# Nanobody design against a Rhizobium STAS domain protein

The target was a STAS domain-containing protein from an unclassified Rhizobium.

Target sequence, possibly one domain of the protein: MSGKAMKKLSLEKILDLNEASALHGKLMSMRGSDLAIDGSAVERCGALCIQVLMSASKTWEQEKLSFKFSNISDALVKTMQLIGVNHEMMLAKESKQ

Starting nanobody, numbered sequentially along the chain: QVQLQESGGGLVQPGGSLRLSCTASESTDGILTMGWYRQISGKERELVARIGIATGSTDYSDSVKGRFTITRDNTKNTVYLQMNSLKRGDTAVYYCNAFLFRGGRISDIWGQGTQVTVSS

The predicted pose of the binder on its target:
């Protein structure tokens, strides 16, 4: 039986501006393996930390590795939905050109 | 691409019940939540009920609390909305939604919508 191929990262309760650099560094140190994110503890997440997570998700996809949430809090989902609305509005503007 | 197949709408009398279902066409990888929004004629689409695919955690609009129940069957990639004690004000097109986080993108996937009509 193969050993554990997937790495795990548990997100902290508060992910505001001060946490973005540490989150980025942690994610970069975990490159090269499938990654499961436990976001169940998150109570507040700022837009910069969401952007760090989105950028990491893109990096993992480019390297053909899995980047998945194994668990996610309601607060984090709601924040991601708000960010997603803004992103889709920007894409719609570009497609009209 | 994930597609959503909906069923279960129709015409019912006030006080009656309906059950909606929504099945994702592929693996739920990257789907964080599934649920229903509705569009009452002349109004914007609004959340009705949502369930976390991994957690089973639920969120309901105040207007349906106690009357509607969302559940999941992860073995069938399906969520269900049980609608009890239906009122004329519940008449709307109900859209299944899946919220996806994958490949650096956040997106909503929508079903085609199903009509629910509550009328005597």
């Amino acid at each position: 039986m193969s050993g554990k191929a997937m790495k795990k990262l548990s997100l902290e309760k508060i992910l505001d501006l001060n946490e973005a650099s540490a989150l980025h560094g942690k994610l970069m140190s975990m490159r090269g393996s499938d990654l499961a994110i436990d976001g169940s503890a998150v109570e507040r997440c700022g837009a910069l930390c969401i952007q760090v997570l989105m950028s990491a998700s893109k990096t993992w996809e480019q390297e053909k590795l899995s980047f998945k949430f194994s668990n996610i809090s309601d607060a984090l989902v709601k924040t991601m939905q708000l960010i997603g609305v803004n992103h889709e509005m920007m894409l719609a503007k570009e497609s009209k050109q | 691409q994930v597609q959503l197949q909906e069923s279960g709408g129709g015409l019912v009398q006030p006080g009656g019940s309906l059950r909606l279902s929504c099945t994702a066409s592929e693996s739920t990888d990257g789907i964080l939540t599934m649920g229903w929004y509705r569009q009452i004629s002349g109004k914007e689409r609004e959340l009705v009920a949502r369930i976390g695919i991994a957690t089973g955690s639920t969120d309901y609009s105040d207007s349906v609390k106690g009357r509607f129940t969302i559940t999941r069957d992860n073995t069938k990639n399906t969520v269900y909305l049980q609608m009890n004690s239906l009122k004329r004000g519940d008449t709307a097109v109900y859209y299944c939604n899946a919220f996806l986080f994958r490949g650096g993108r956040i997106s909503d996937i929508w079903g085609q919508g199903t009509q629910v009509t509550v009328s005597s």

All structures were computer models of the nanobody with its target, so every binding outcome is a prediction rather than a measurement.

## 1. R50L and F101G

In the starting nanobody, R50 of CDR2 hydrogen-bonded to target Q81, while F101 of CDR3 lay against target L53, M54, S57, F67, F69 and M80. Swapping them for leucine and glycine greatly reduced predicted binding, and no reliable pose emerged. Leucine cannot make that hydrogen bond, and glycine probably left a largely hydrophobic patch uncovered.

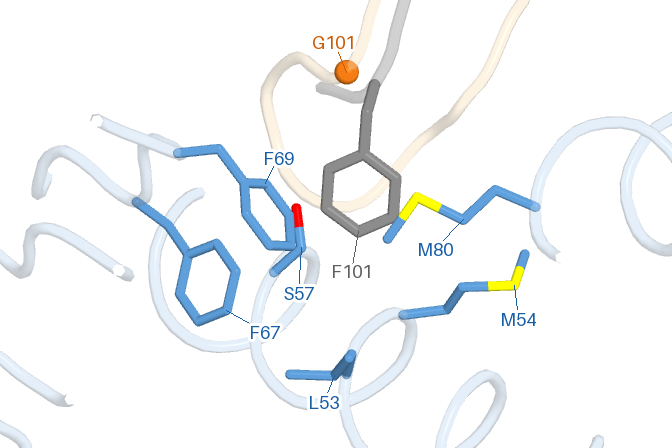
F101G overlaid on the starting pose near target M54, F67, F69 and M80, with the old side chain gray, the new residue orange and the target blue. Only one of the repeated predictions is pictured each time, with dashes for its possible hydrogen bonds; a bond that most other predictions lack is treated as absent in the text.

## 2. G103N, G104T and R105S

Both CDR3 glycines made backbone hydrogen bonds to target S57, whereas R105 had no lasting contact. The three swaps were predicted to be very harmful, leaving the binding position uncertain. Glycine permits backbone angles that branched threonine resists, so G104T may have distorted the loop, though it was not tested alone.

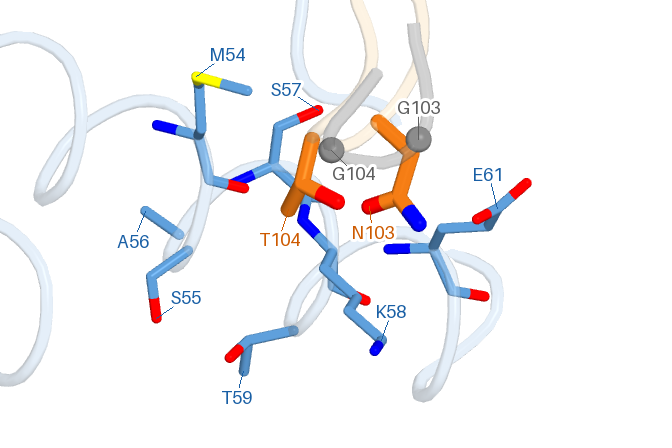
G103N and G104T overlaid on the starting pose near target S57, K58 and E61.

## 3. D29E and L32V

In CDR1, D29 formed a salt bridge with target K68, and L32 rested on target F69. This pair was predicted to destabilize the complex severely, and the model settled on no dependable arrangement. Both swaps conserved chemistry, so altered reach may have mattered: glutamate is longer than aspartate, and valine shorter than leucine.

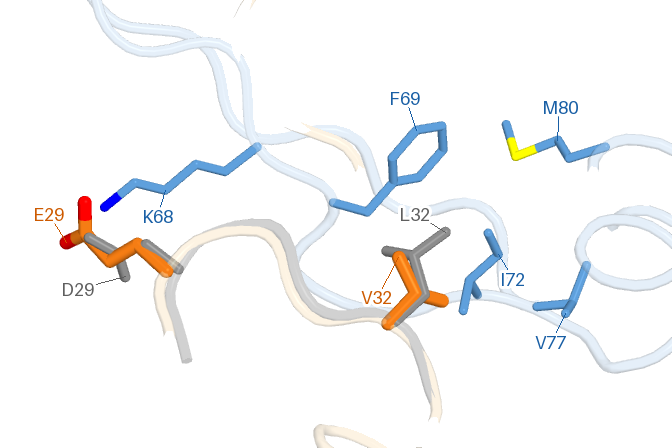
D29E and L32V overlaid on the starting pose near target K68 and F69.

## 4. F99L and F101I

This step replaced two CDR3 rings: F99, which covered target V77, M80 and Q81, and F101, on the patch around target M54 and F69. Predicted binding was sharply reduced, with no trustworthy pose. Since both replacements were hydrophobic, at least one site seemed to need the size or flat face of phenylalanine.

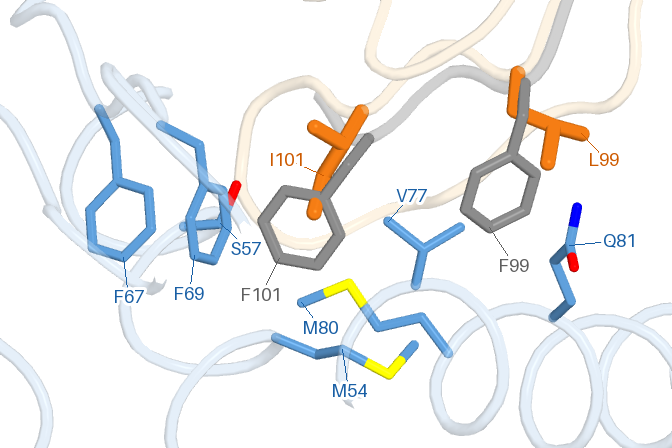
F99L and F101I overlaid on the starting pose near target M54, F69, M80 and Q81.

## 5. I106L and D108N

Further along CDR3, I106 touched target M54, M80 and G84, and D108 had no stable partner. Predicted binding improved, and the variant became the current lead. L106 kept those contacts and added target I83, while N108 made a backbone hydrogen bond to target E88. Leucine's shape may have fitted better, and removing a negative charge may have eased the approach to E88.

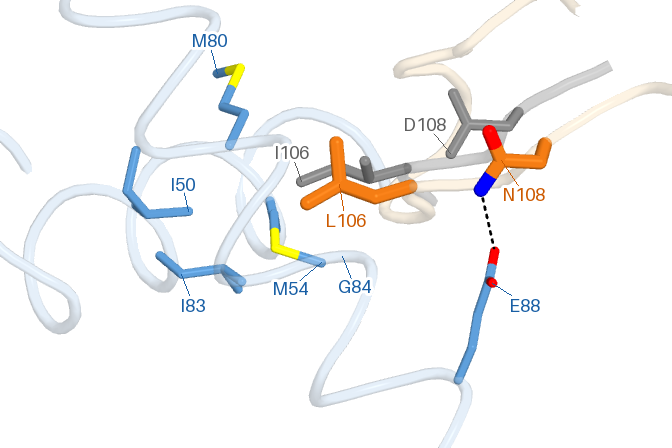
I106L and D108N with target M54, M80, I83, G84 and E88.

## 6. R102I and L106H

R102 of CDR3 only grazed target S57, while L106 sat against target M54, M80, I83 and G84. The swaps were predicted to be highly harmful. No convincing pose was found, but polar histidine was plausibly a poor match for leucine's nonpolar surroundings.

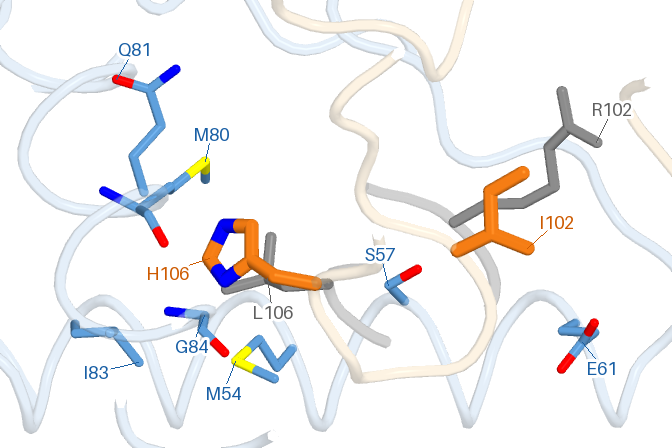
R102I and L106H overlaid on the earlier pose near target M54, S57, M80 and I83.

## 7. S57T and F99V

The nanobody's own S57, in CDR2, hydrogen-bonded to target D74, and F99 lay on target M80 and Q81. Changing both reduced predicted binding greatly. T57 scarcely reached D74, and V99 retained Q81 but lost M80, probably because valine was too short. A new contact between nanobody T55 and target I72 evidently did not compensate.

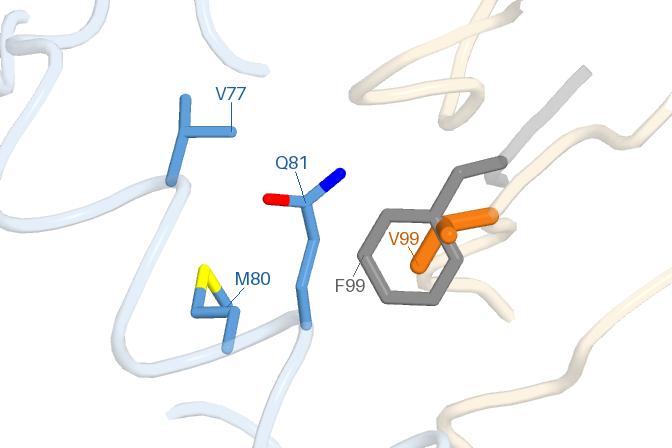
F99V with target V77, M80 and Q81.

## 8. R50Q, G103N and R105L

In the current lead, R50 only brushed target Q81, G103 bonded through its backbone to target S57, and R105 lightly touched target M54 and E61. The swaps were predicted to stabilize the complex, and all three were carried forward.

Q50 hydrogen-bonded to Q81, N103 kept the backbone bond and leaned on E61, and L105 skimmed target M54 and H87. Nanobody D59 also formed a salt bridge with target K78. These polar contacts may have supplied the gain, and the result suggested that G103N alone did not explain step 2.

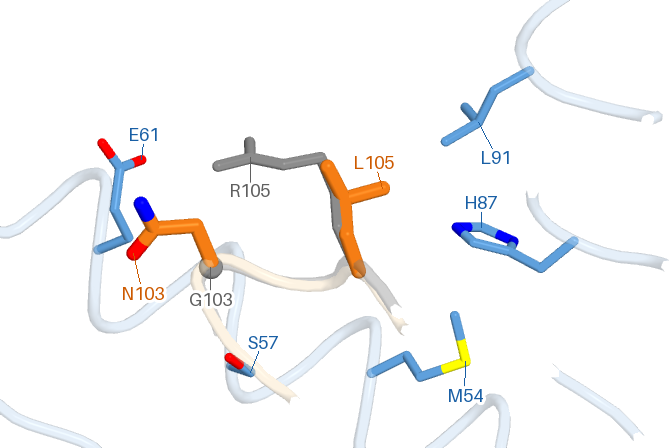
G103N and R105L with target M54, S57, E61 and H87.

## 9. N103Y and L106I

N103 contacted target S57 and E61, and L106 spanned target M54, M80, I83 and G84. Tyrosine and isoleucine together were predicted to be harmful. Y103 still touched E61 but lost the backbone bond to S57, and I106 lost I83 and G84. Either loss could have contributed, and the second echoed leucine's wider reach in step 5.

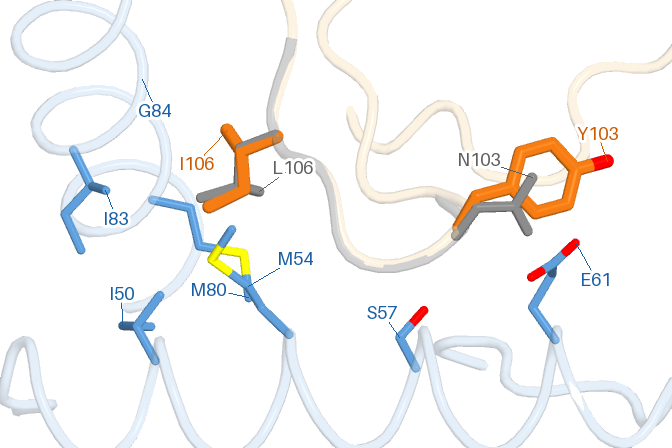
N103Y and L106I with target S57, E61, I83 and G84.

## 10. F99W, N103G and N108D

This step enlarged F99, on target M80 and Q81, and reverted both N103, beside target S57 and E61, and N108, bonded to target E88. Predicted binding was heavily reduced, and the nanobody could not be placed reliably. Tryptophan may have been too bulky, and aspartate may have repelled E88.

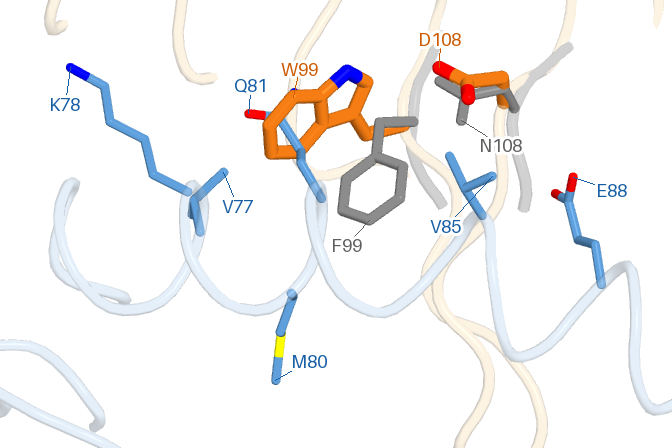
F99W and N108D overlaid on the earlier pose near target M80, Q81 and E88.

## 11. G52T and N103G

G52 of CDR2 had no persistent contact, while N103 bonded to target S57 and rested on target E61. With these swaps predicted binding improved, giving a new lead. T52 lightly met target I72, D74 and V77, and G103 made backbone hydrogen bonds to both S57 and E61. Threonine may have filled a small gap while glycine let the loop settle closer. N103G therefore seemed an unlikely cause of the loss in step 10.

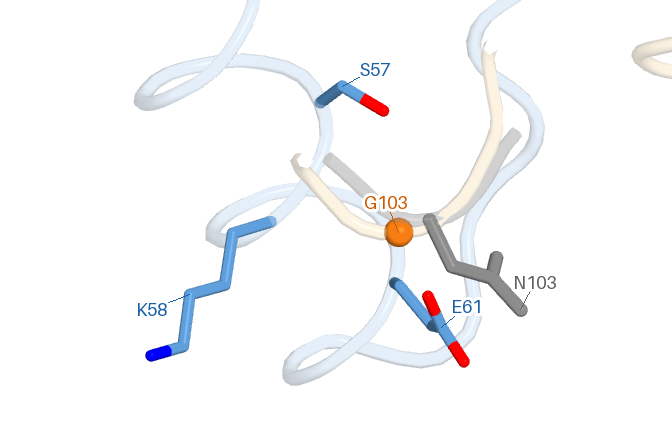
N103G with target S57, K58 and E61.

## 12. F99L and G103S

F99 covered target M80 and Q81, and the G103 backbone held target S57 and E61. The pair was predicted to destabilize the complex strongly. L99 kept both neighbors, and S103 bonded to E61 through backbone and side chain but lost S57. Nanobody L32 also parted from target I72, and nanobody D59 from target K78, suggesting a shift across the interface that neither swap could be singled out for.

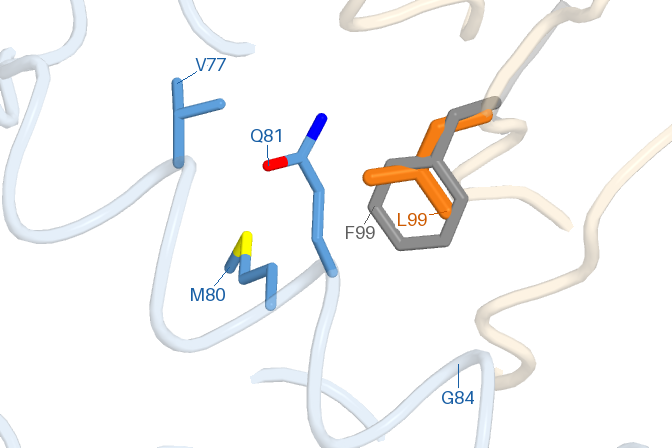
F99L with target V77, M80, Q81 and G84.

## 13. Q50R and T52I

In CDR2, Q50 hydrogen-bonded to target Q81, and T52 grazed target I72, D74 and V77. Predicted binding was reduced by the two swaps. R50 kept the bond and packed against Q81, and I52 pressed on D74 and V77, but the salt bridge from nanobody D59 to target K78 disappeared. Arginine may have competed with K78 for D59, or isoleucine may have suited charged D74 poorly.

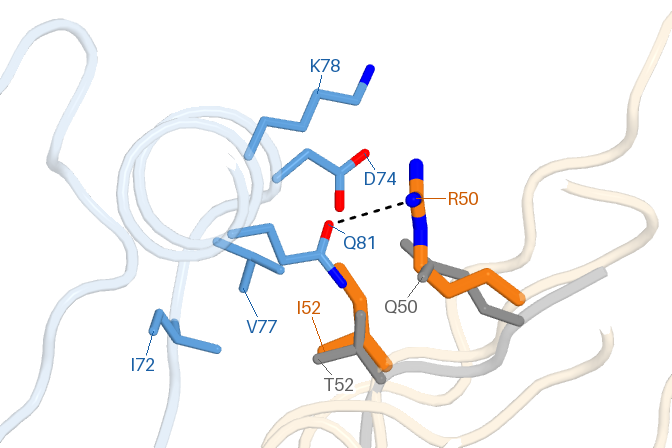
Q50R and T52I with target D74, V77, K78 and Q81.

## 14. S57D and F99E

Acids replaced nanobody S57, which bonded to target D74, and F99, which lay on target M80 and Q81. This was predicted to be severely harmful, and no credible pose remained. D57 would probably have repelled D74, while E99 would have put a charge against nonpolar M80.

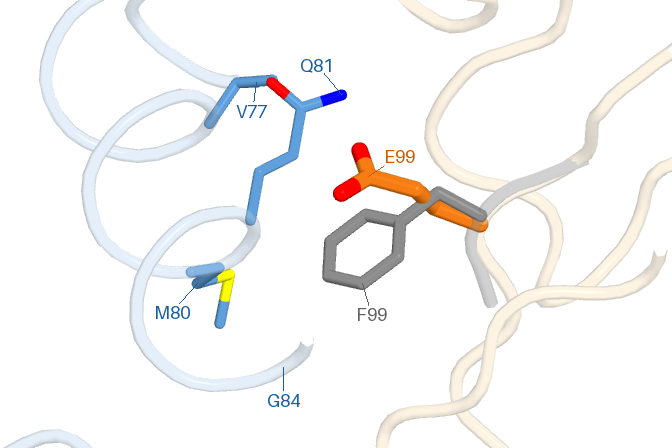
F99E overlaid on the earlier pose near target V77, M80 and Q81.

## 15. T52W and G103F

Aromatic rings were introduced at T52, lightly touching target I72, D74 and V77, and at G103, bonded to target S57 and E61. Predicted binding was greatly reduced, and the pose was unresolved. Crowding at either site was plausible, consistent with the losses that accompanied I52 and Y103.

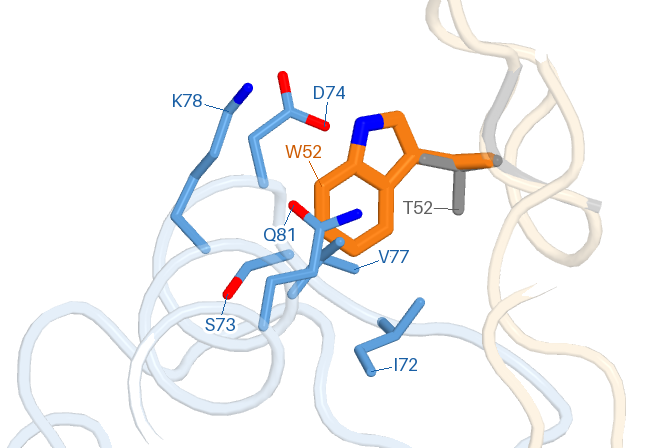
T52W overlaid on the earlier pose near target I72, D74 and V77.

## 16. L32I and T55S

L32 of CDR1 now rested on target I72 and M80, and T55 of CDR2 skimmed target N71 and I72. The swaps were predicted to be helpful, and both entered the current lead. I32 kept M80 and exchanged I72 for V77, S55 retained the light contacts, and nanobody A54 came to rest on N71. Isoleucine may have fitted the nonpolar surface better, or the smaller serine may have let CDR2 approach.

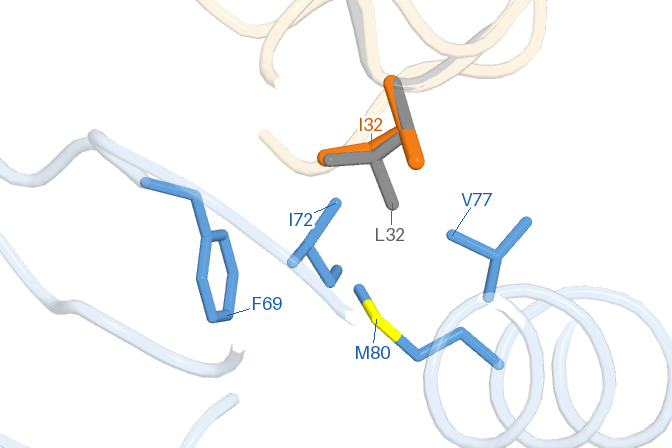
L32I with target F69, I72, V77 and M80.

## 17. A54Q and S57R

In CDR2, A54 touched target N71, and nanobody S57 hydrogen-bonded to target D74. Predicted binding was essentially unchanged, so the current lead was kept. Q54 spread over target F69, S70 and N71, and R57 formed a salt bridge with D74. These gains may have been offset as nanobody I32 lost target M80 and nanobody D59 drew near the like-charged D74.

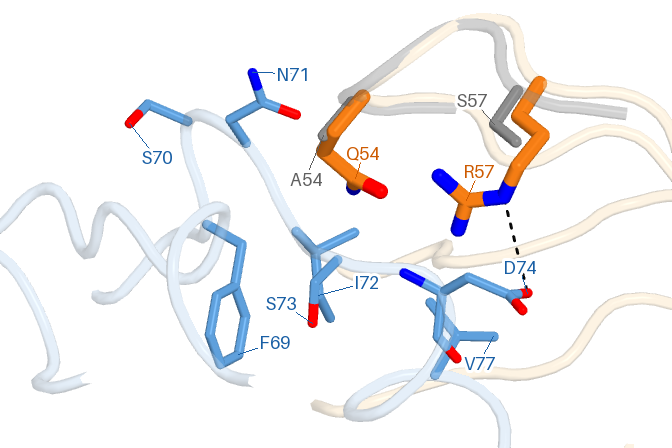
A54Q and S57R with target F69, S70, N71 and D74.

## 18. T33E and L106Q

T33 of CDR1 hydrogen-bonded to target Q81, and L106 lay against target M54, M80, I83 and G84. The swaps were predicted to destabilize the complex greatly, and no reliable pose was obtained. Glutamine, like histidine earlier, brought polarity to a hydrophobic site, while glutamate may have been too long to replace threonine's bond.

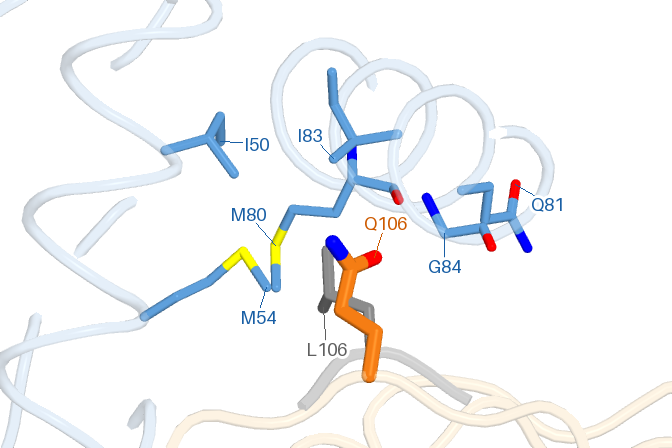
L106Q overlaid on the earlier pose near target M54, M80, I83 and G84.

## The final design and what the target favored

The best design came from step 16 and carried L32I, R50Q, G52T, T55S, R105L, I106L and D108N. Its interface was modeled with confidence, and its predicted binding was greatly improved over the start.

Final sequence: QVQLQESGGGLVQPGGSLRLSCTASESTDGIITMGWYRQISGKERELVAQITIASGSTDYSDSVKGRFTITRDNTKNTVYLQMNSLKRGDTAVYYCNAFLFRGGLLSNIWGQGTQVTVSS

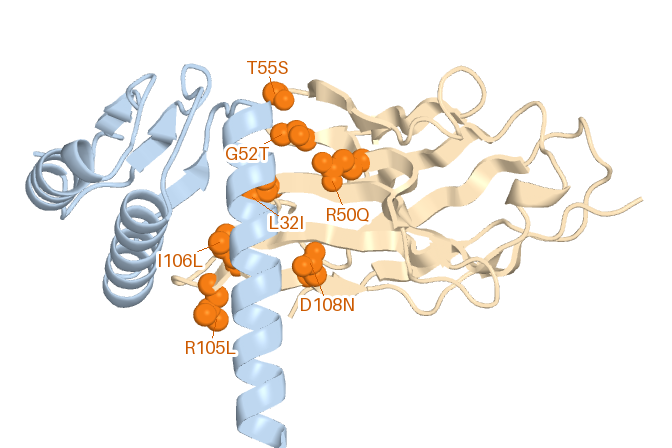
The final complex, with the target pale blue, the nanobody pale orange and side chains that differ from the start shown as orange spheres.

Because swaps always came in groups, individual preferences remained inferences. The predictions favored a hydrophobic center around target M54 and M80, covered by nanobody F99, F101 and L106, with I32 against target V77 and M80. They also favored glycines at nanobody positions 103 and 104 for backbone bonds to target S57, although asparagine was tolerated at 103. Around this center they favored neutral polar side chains: nanobody T33 and Q50 for target Q81, S57 for target D74, and N108 for target E88.

The predictions argued against replacing either phenylalanine, putting polar residues at nanobody position 106, adding bulk at 52 or rings at 103, and placing acids opposite target D74 or E88.